An exposed strand flanked by loops poses a mixed chemical problem. Its backbone needs hydrogen-bond partners once water is displaced, while the hydrophobic, aromatic and charged side chains around it each call for a different kind of neighbour. The site here belongs to a Panacea domain-containing protein from Rothia, possibly a single domain of it, and the partner is a minibinder of 83 residues. Nothing has been measured in an assay: all structures and effects on binding are a model's predictions.

Target sequence: MSYPAFAVANTLIERSKMTGKPLTPLKLQKVMYFLTSEYAKETGGENLMLDNFQAWAYGPVVPAIYQEFKPFRANPITDYATDSQGYILKVTVAENPAFERTLNRVWDATVGKTPSQLVTISHAEGSAWSQTWNDEAGEGDPIPFEAIKNDSTYKKYLGL

Starting binder: MKTKLKEPVESMAGSHIVVKNDNPDMALSFSYSKEGELDVEPKNLSKEDIRGMINVLINMAKKYFKSEELIQALREMMEGFLS

The predicted pose of the binder on its target:
């Protein structure tokens, strides 16, 4: 089952608010990436998000999420993404055990890492990002979901 | 409120989403089963918030799912809650 990227992002921001552990825009993107990859493994191939990652210079990025949160720059995100009337879309985590397990594992694995550390991990040789980036030739290209699903390069660095 | 789609949206199968505002006691829940059953439930919402939150779901459906049946089901549910 797949969710809008804004629902996943707001669910992570909720966790950040509840735990007091900051998410910057760059860190949010990397956590969303590792969450998507691990969810695919936990579920035997389901894509967490209805939106695509692209290969950018600082790793995998969902462009709509970038546009929404770029006003925070390198600062912690303190507000949810909303529509024009202030309504917030979230995943009902308790009703999806695979998502809940994966969210907990990935959050714990990434909470102590800096955005820069997570970018470096996402750049690992053989990663889905590296395959798509292809020494800059693939800048901005969509990262195929199959590559994200099969990416295990980050596991040793995150303890996953 | 429940209804069952004749043409299930497979990518939504088993999804559970909530629409929120600033009030922690207010929510609109959205659940979609593998069998194509759509379940939308307001909690402590005014008619204005029901309309606004169902519109969030309609816009989501338009953007991602291309299902006129899902969009129409959400519109009918909105009319039912507001009547």

The starting binder pairs its second strand with target I88, K90 and T92, and lays its first helix against target Y87, P4, L50 and D51. Each variant makes one swap in the reference, which is the best design so far.

According to the structural model, M53H greatly decreases binding to the target. M53, in the binder's first helix, rests against target Y87. Histidine still meets that ring, and binder V19 and V56 gain contacts, but the hydrogen bond from binder D49 to Y87 disappears. A flexible, nonpolar side chain probably fits beside this tyrosine better than a rigid, polar ring.

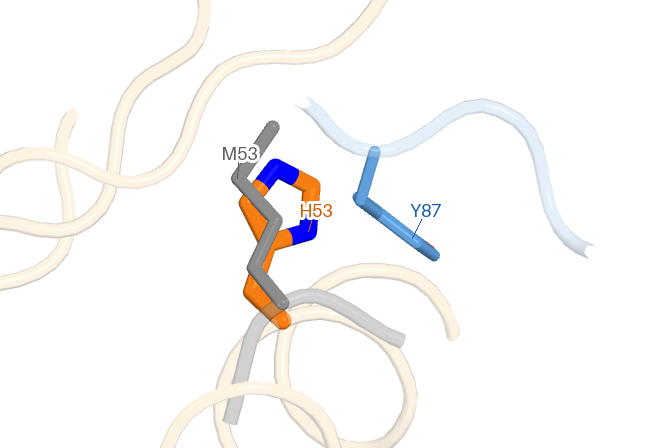
M53H beside target Y87, with the old side chain in gray, the new one in orange and the target in blue. Each close-up shows one of several predicted models, with close polar atoms joined by dashes; the discussion ignores those that don't recur across predictions.

Next comes M60K, and the resulting variant is predicted to be a far looser binder than the reference. Further along the same helix, M60 covers target P4, whereas lysine lies against target L89 instead. The likely cost is leaving the proline and bringing a charge onto a nonpolar surface.

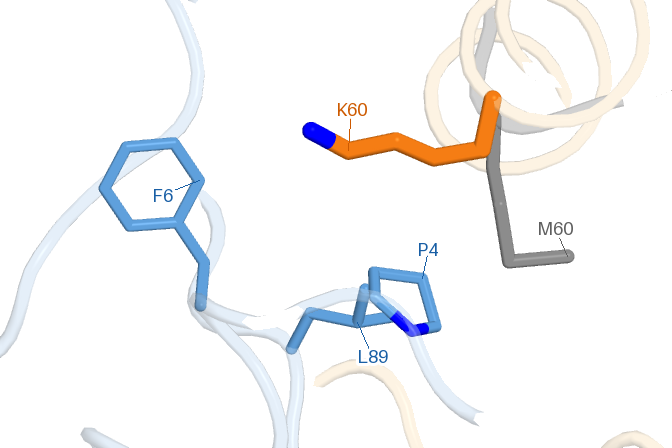
M60K with target P4, F6 and L89.

For H16F, the prediction flags no real change in affinity. On the binder's second strand, H16 pairs its backbone with target T92 and leans on E95. Phenylalanine turns to the hydrophobic patch of target Y3, P4, A7 and L89, while binder S15 takes over the pairing with T92. Binder I17 loses target Y3 and binder V18 loses target K90, which may cancel the benefit of burying the ring.

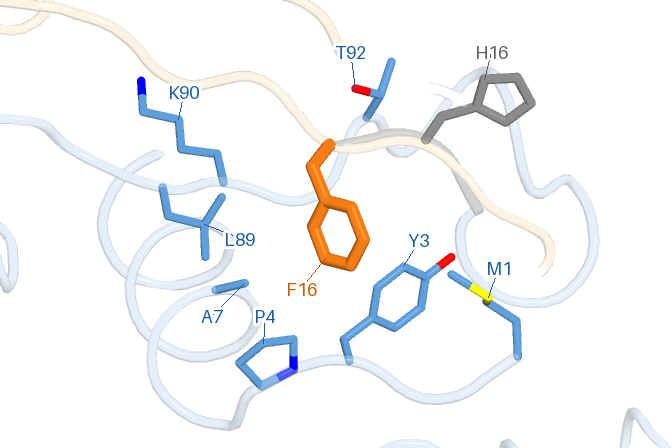
H16F near target Y3, P4, A7, L89 and T92, with the old binder laid onto the new pose.

Binding-wise, the S11M variant is modelled as essentially unchanged. This binder loop residue gives up a backbone hydrogen bond with target S2 and gains a nonpolar contact with target L50, apparently an even trade.

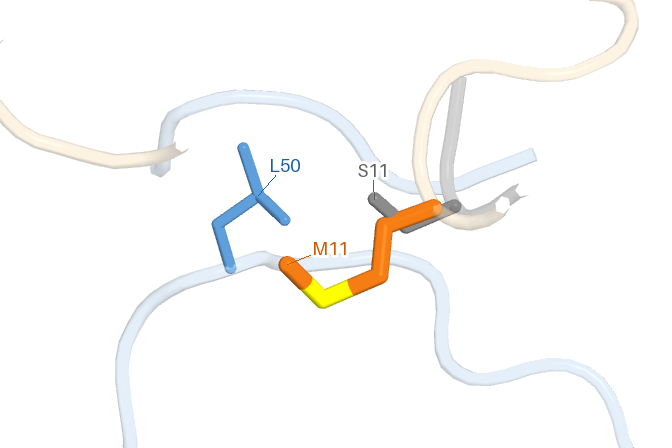
S11M with target L50.

Predicted affinity following A13K turns out about the same. Alanine and lysine alike only graze target M1 from the binder's loop, so the added charge seems to have little to act on.

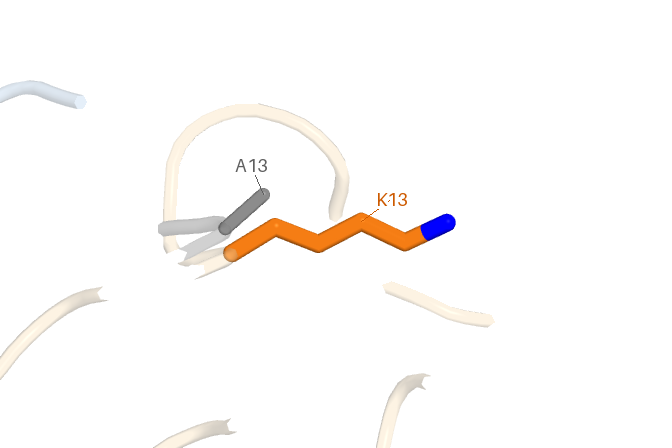
A13K, with no target residue close enough to be drawn.

In the structural model, M60I sharply decreases binding. The variant cannot be placed on the target with confidence, so there are no new contacts to interpret. Isoleucine is hydrophobic yet fares badly, as lysine does, which suggests that meeting target P4 depends on methionine's long, unbranched shape as well as its lack of charge.

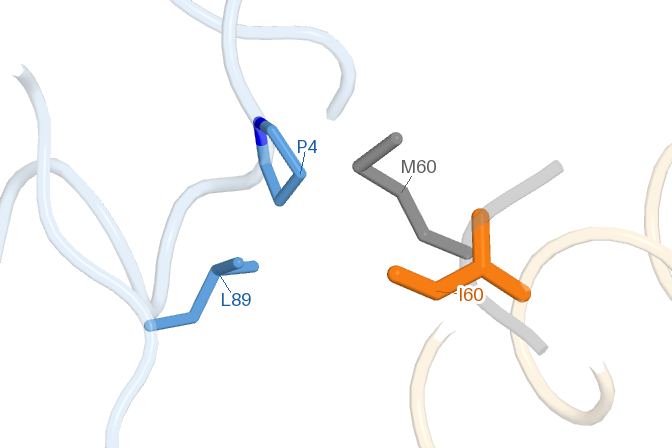
M60I with target P4 and L89, the variant laid onto the earlier design's pose.

With K20D under evaluation, the computed result is a much looser binder than the reference. K20, on the binder's second strand, pairs its backbone with target I88, and the aspartate variant has no reliable bound arrangement. Aspartate could in principle make the same bond, so the contacts do not explain the loss. Its reversed charge and poor strand propensity are both possible causes.

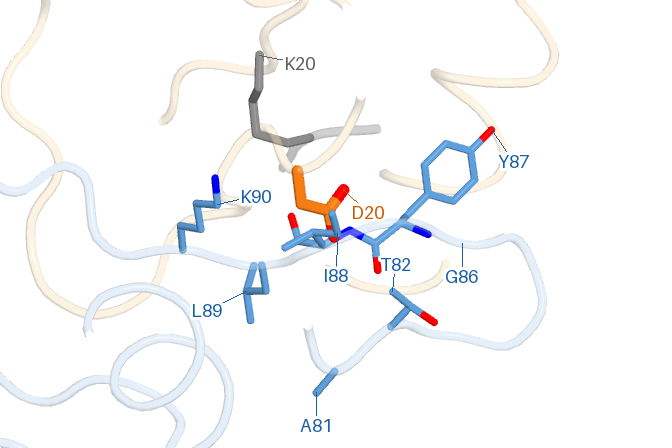
K20D near target Y87, I88, L89 and K90, the variant laid onto the earlier design's pose.

The flag on H16V is a predicted gain in affinity. Where histidine leans on target E95, valine settles against target Y3 and L89, and the pose shifts. Binder S15 now pairs with target T92, and binder I17 replaces V18 opposite target K90, so the strand has in effect slid by one residue. Valine is hydrophobic and favors strands. Unlike phenylalanine, it reaches this patch with the K90 pairing re-formed, which may explain the difference between them. This variant becomes the reference.

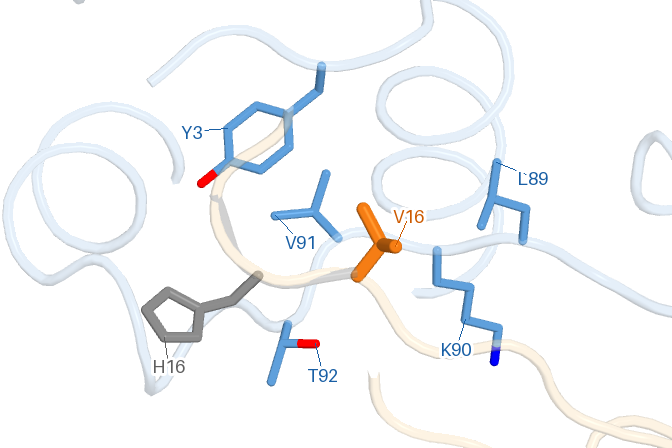
H16V with target Y3, L89, K90, V91 and T92, the old binder laid onto the new pose.

In terms of modelled binding, the V18N variant is severely impaired. In the shifted strand, binder V18 lies against target Y87. Asparagine instead hydrogen-bonds to target K90 and T92, and the pose moves again, parting binder S15 from target T92 and E95, and binder V16 from target Y3. The polar side chain seems to draw the strand back toward its original alignment, gaining hydrogen bonds at the expense of a better arrangement.

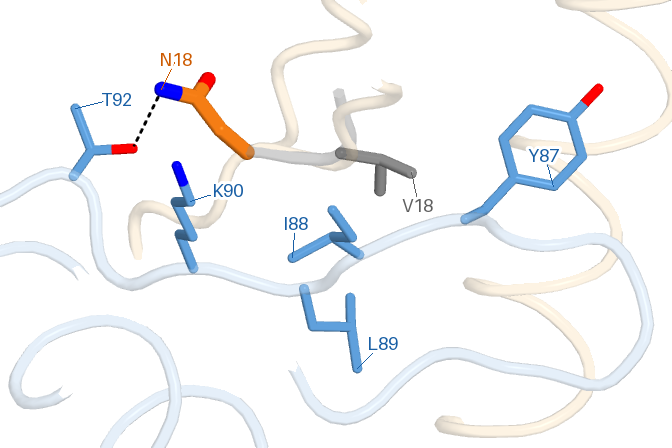
V18N with target Y87, I88, L89, K90 and T92.

Computed affinity after I17V comes out largely unchanged. Both residues pair with the backbone of target K90, rest against that lysine and keep a backbone hydrogen bond to target T92. Both are also beta-branched, as suits a strand, and isoleucine's extra carbon appears dispensable.

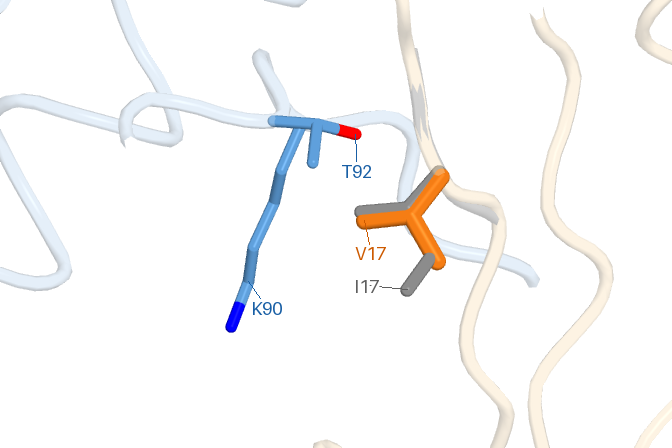
I17V with target K90 and T92.

The structural model indicates that S15L decreases binding. Leucine keeps this strand position's backbone pairing with target T92 and its contact with E95. However, it no longer nestles against T92 as serine does, and neighbouring binder V16 loses its hydrogen bond to that threonine. The larger side chain may keep this stretch of strand from sitting close.

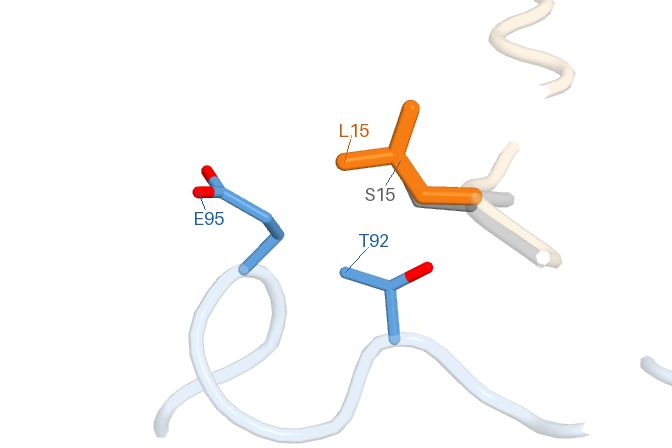
S15L with target T92 and E95.

The next swap is S33N, and the variant is expected to bind about as tightly as the reference. Position 33 lies on the binder's third strand, where neither of these small polar residues makes a lasting contact with the target.

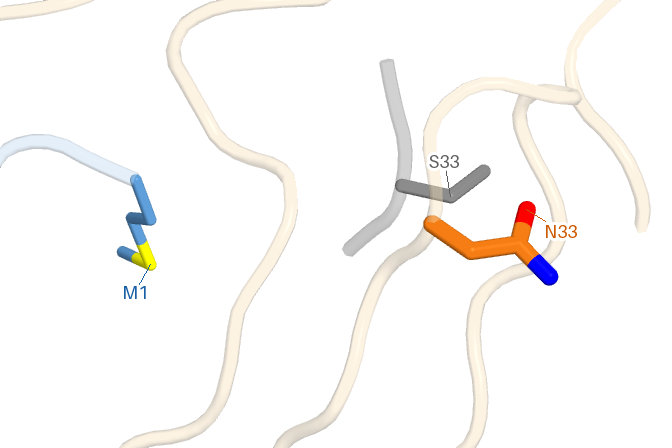
S33N with target M1.

For G14L, the model flags a gain in affinity. Glycine, early in the binder's second strand, only brushes target M1, while leucine reaches the ring of target Y3. Elsewhere, binder M12 meets target L50 as binder F65 leaves it, and binder K63 forms a salt bridge with target D51. Extra nonpolar cover for Y3 plausibly helps, though these other adjustments may contribute. The variant, carrying both H16V and G14L, becomes the reference.

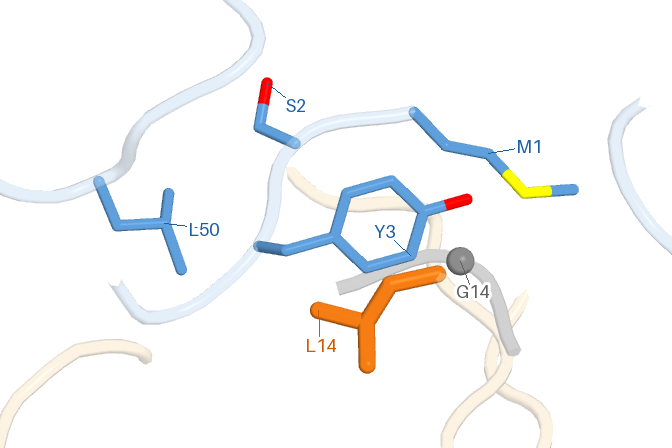
G14L with target M1, S2, Y3 and L50.

Binding-wise, the V16R variant is predicted to be heavily impaired. Valine's contacts with target Y3 and L89 vanish, and arginine pairs with the backbone of target K90, placing its positive charge near the lysine's. Binder L14 also loses Y3, and binder S15 loses its hydrogen bonds to target T92. A charge seems unwelcome on the hydrophobic patch, and the surrounding strand is disturbed along with it.

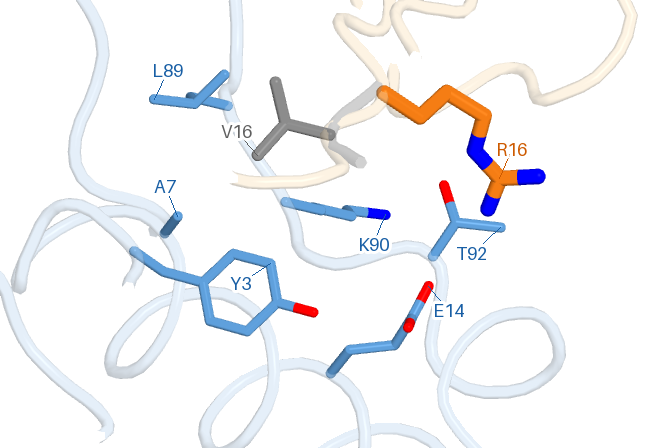
V16R with target Y3, A7, E14, L89, K90 and T92.

Modelled affinity following S15A turns out much the same. Alanine retains the backbone pairing with target T92 and the contact with E95, although a further hydrogen bond to T92 is lost. Taken with the leucine variant, this suggests that small size matters more at binder position 15 than the hydroxyl does.

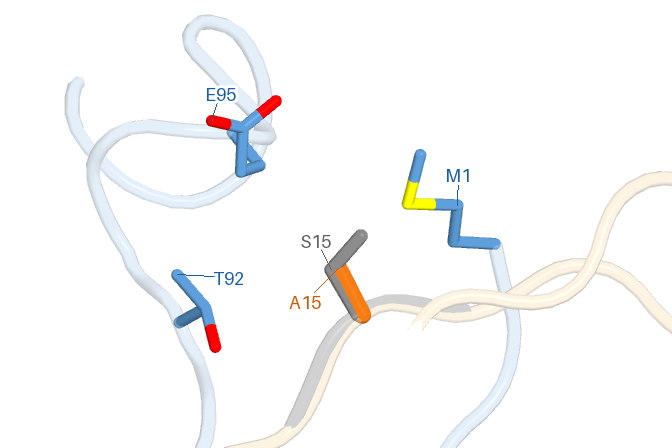
S15A with target M1, T92 and E95.

According to the model, I17V, now made alongside binder L14, leaves binding about where it is. Valine again preserves isoleucine's contacts with target K90 and T92. Binder S15 drops a hydrogen bond to T92 at no evident cost, in line with the S15A variant.

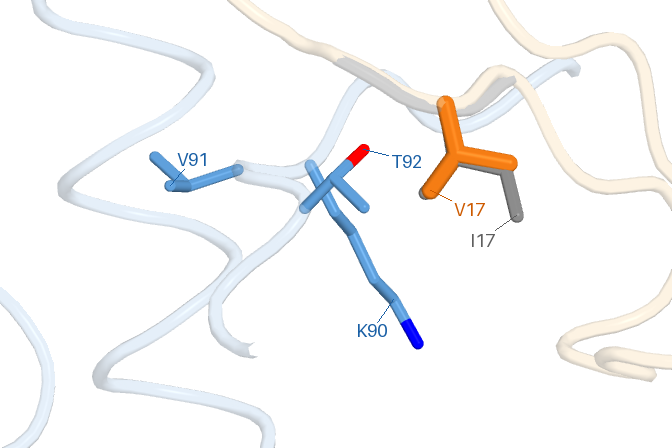
I17V with target K90, V91 and T92.

When E48L is evaluated, the result is predicted to be roughly as tight a binder as the reference. From this spot on the binder's first helix, glutamate and leucine both merely skim target Y87, so the added hydrophobicity probably has nothing to bury against. Binder V16 loses its contact with target Y3 without a clear penalty.

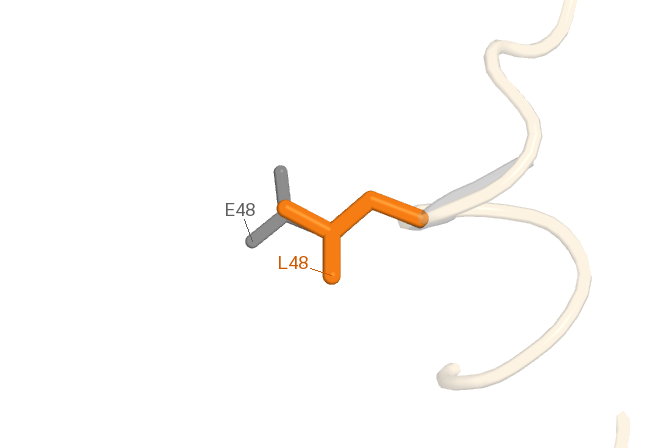
E48L, with no target residue near enough to be drawn.

The flag on V16E is a large predicted loss of affinity. Like arginine, glutamate abandons target Y3 and L89 for the backbone of K90. Binder S15 and I17 lose hydrogen bonds to target T92, and binder M12 leaves target L50. Since both signs of charge do badly, the loss of a compact nonpolar side chain is a likelier shared cause than repulsion from K90.

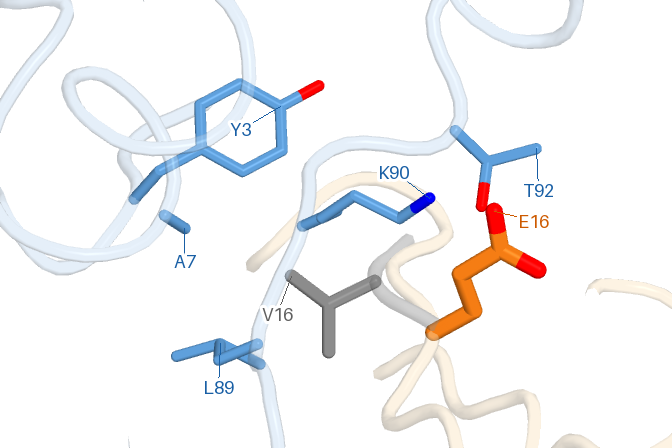
V16E with target Y3, A7, L89, K90 and T92.

The best design overall carries H16V and G14L. It is predicted to bind far better than the starting binder, and its interface is modelled with confidence.

Final binder: MKTKLKEPVESMALSVIVVKNDNPDMALSFSYSKEGELDVEPKNLSKEDIRGMINVLINMAKKYFKSEELIQALREMMEGFLS

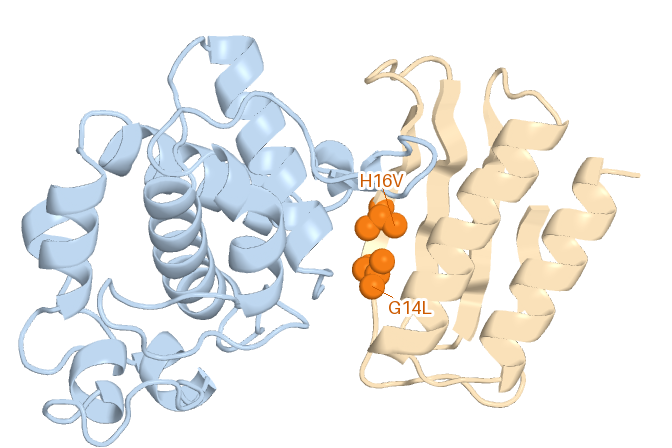
The whole final complex, with the target in pale blue, the binder in pale orange and the side chains from G14L and H16V as orange spheres.

The predictions favor a binder strand whose positions 15, 17 and 19 pair with the backbone of target T92, K90 and I88. Along that strand they favor leucine at 14 against target Y3, a small residue such as serine or alanine at 15, and valine at 16 against target Y3 and L89. Position 17 accepts isoleucine or valine, and position 18 prefers nonpolar valine to asparagine beside target Y87. On the binder's helix, the favored arrangement keeps M53 and the hydrogen-bonding D49 at target Y87, and M60 on target P4. Binder K63 and Y64 engage target D51, and binder D22 forms a salt bridge with target K90, although no swap tests these contacts directly.

The changes to avoid, on these predictions, are a charge of either sign at binder position 16, bulk at 15, asparagine at 18, aspartate at 20 (tried only in the starting alignment), histidine at 53, and lysine or isoleucine at 60. Swaps at the peripheral positions 11, 13, 33 and 48 make little computed difference. Added hydrophobicity appears to be favored where it meets a nonpolar part of the target and leaves the strand well paired.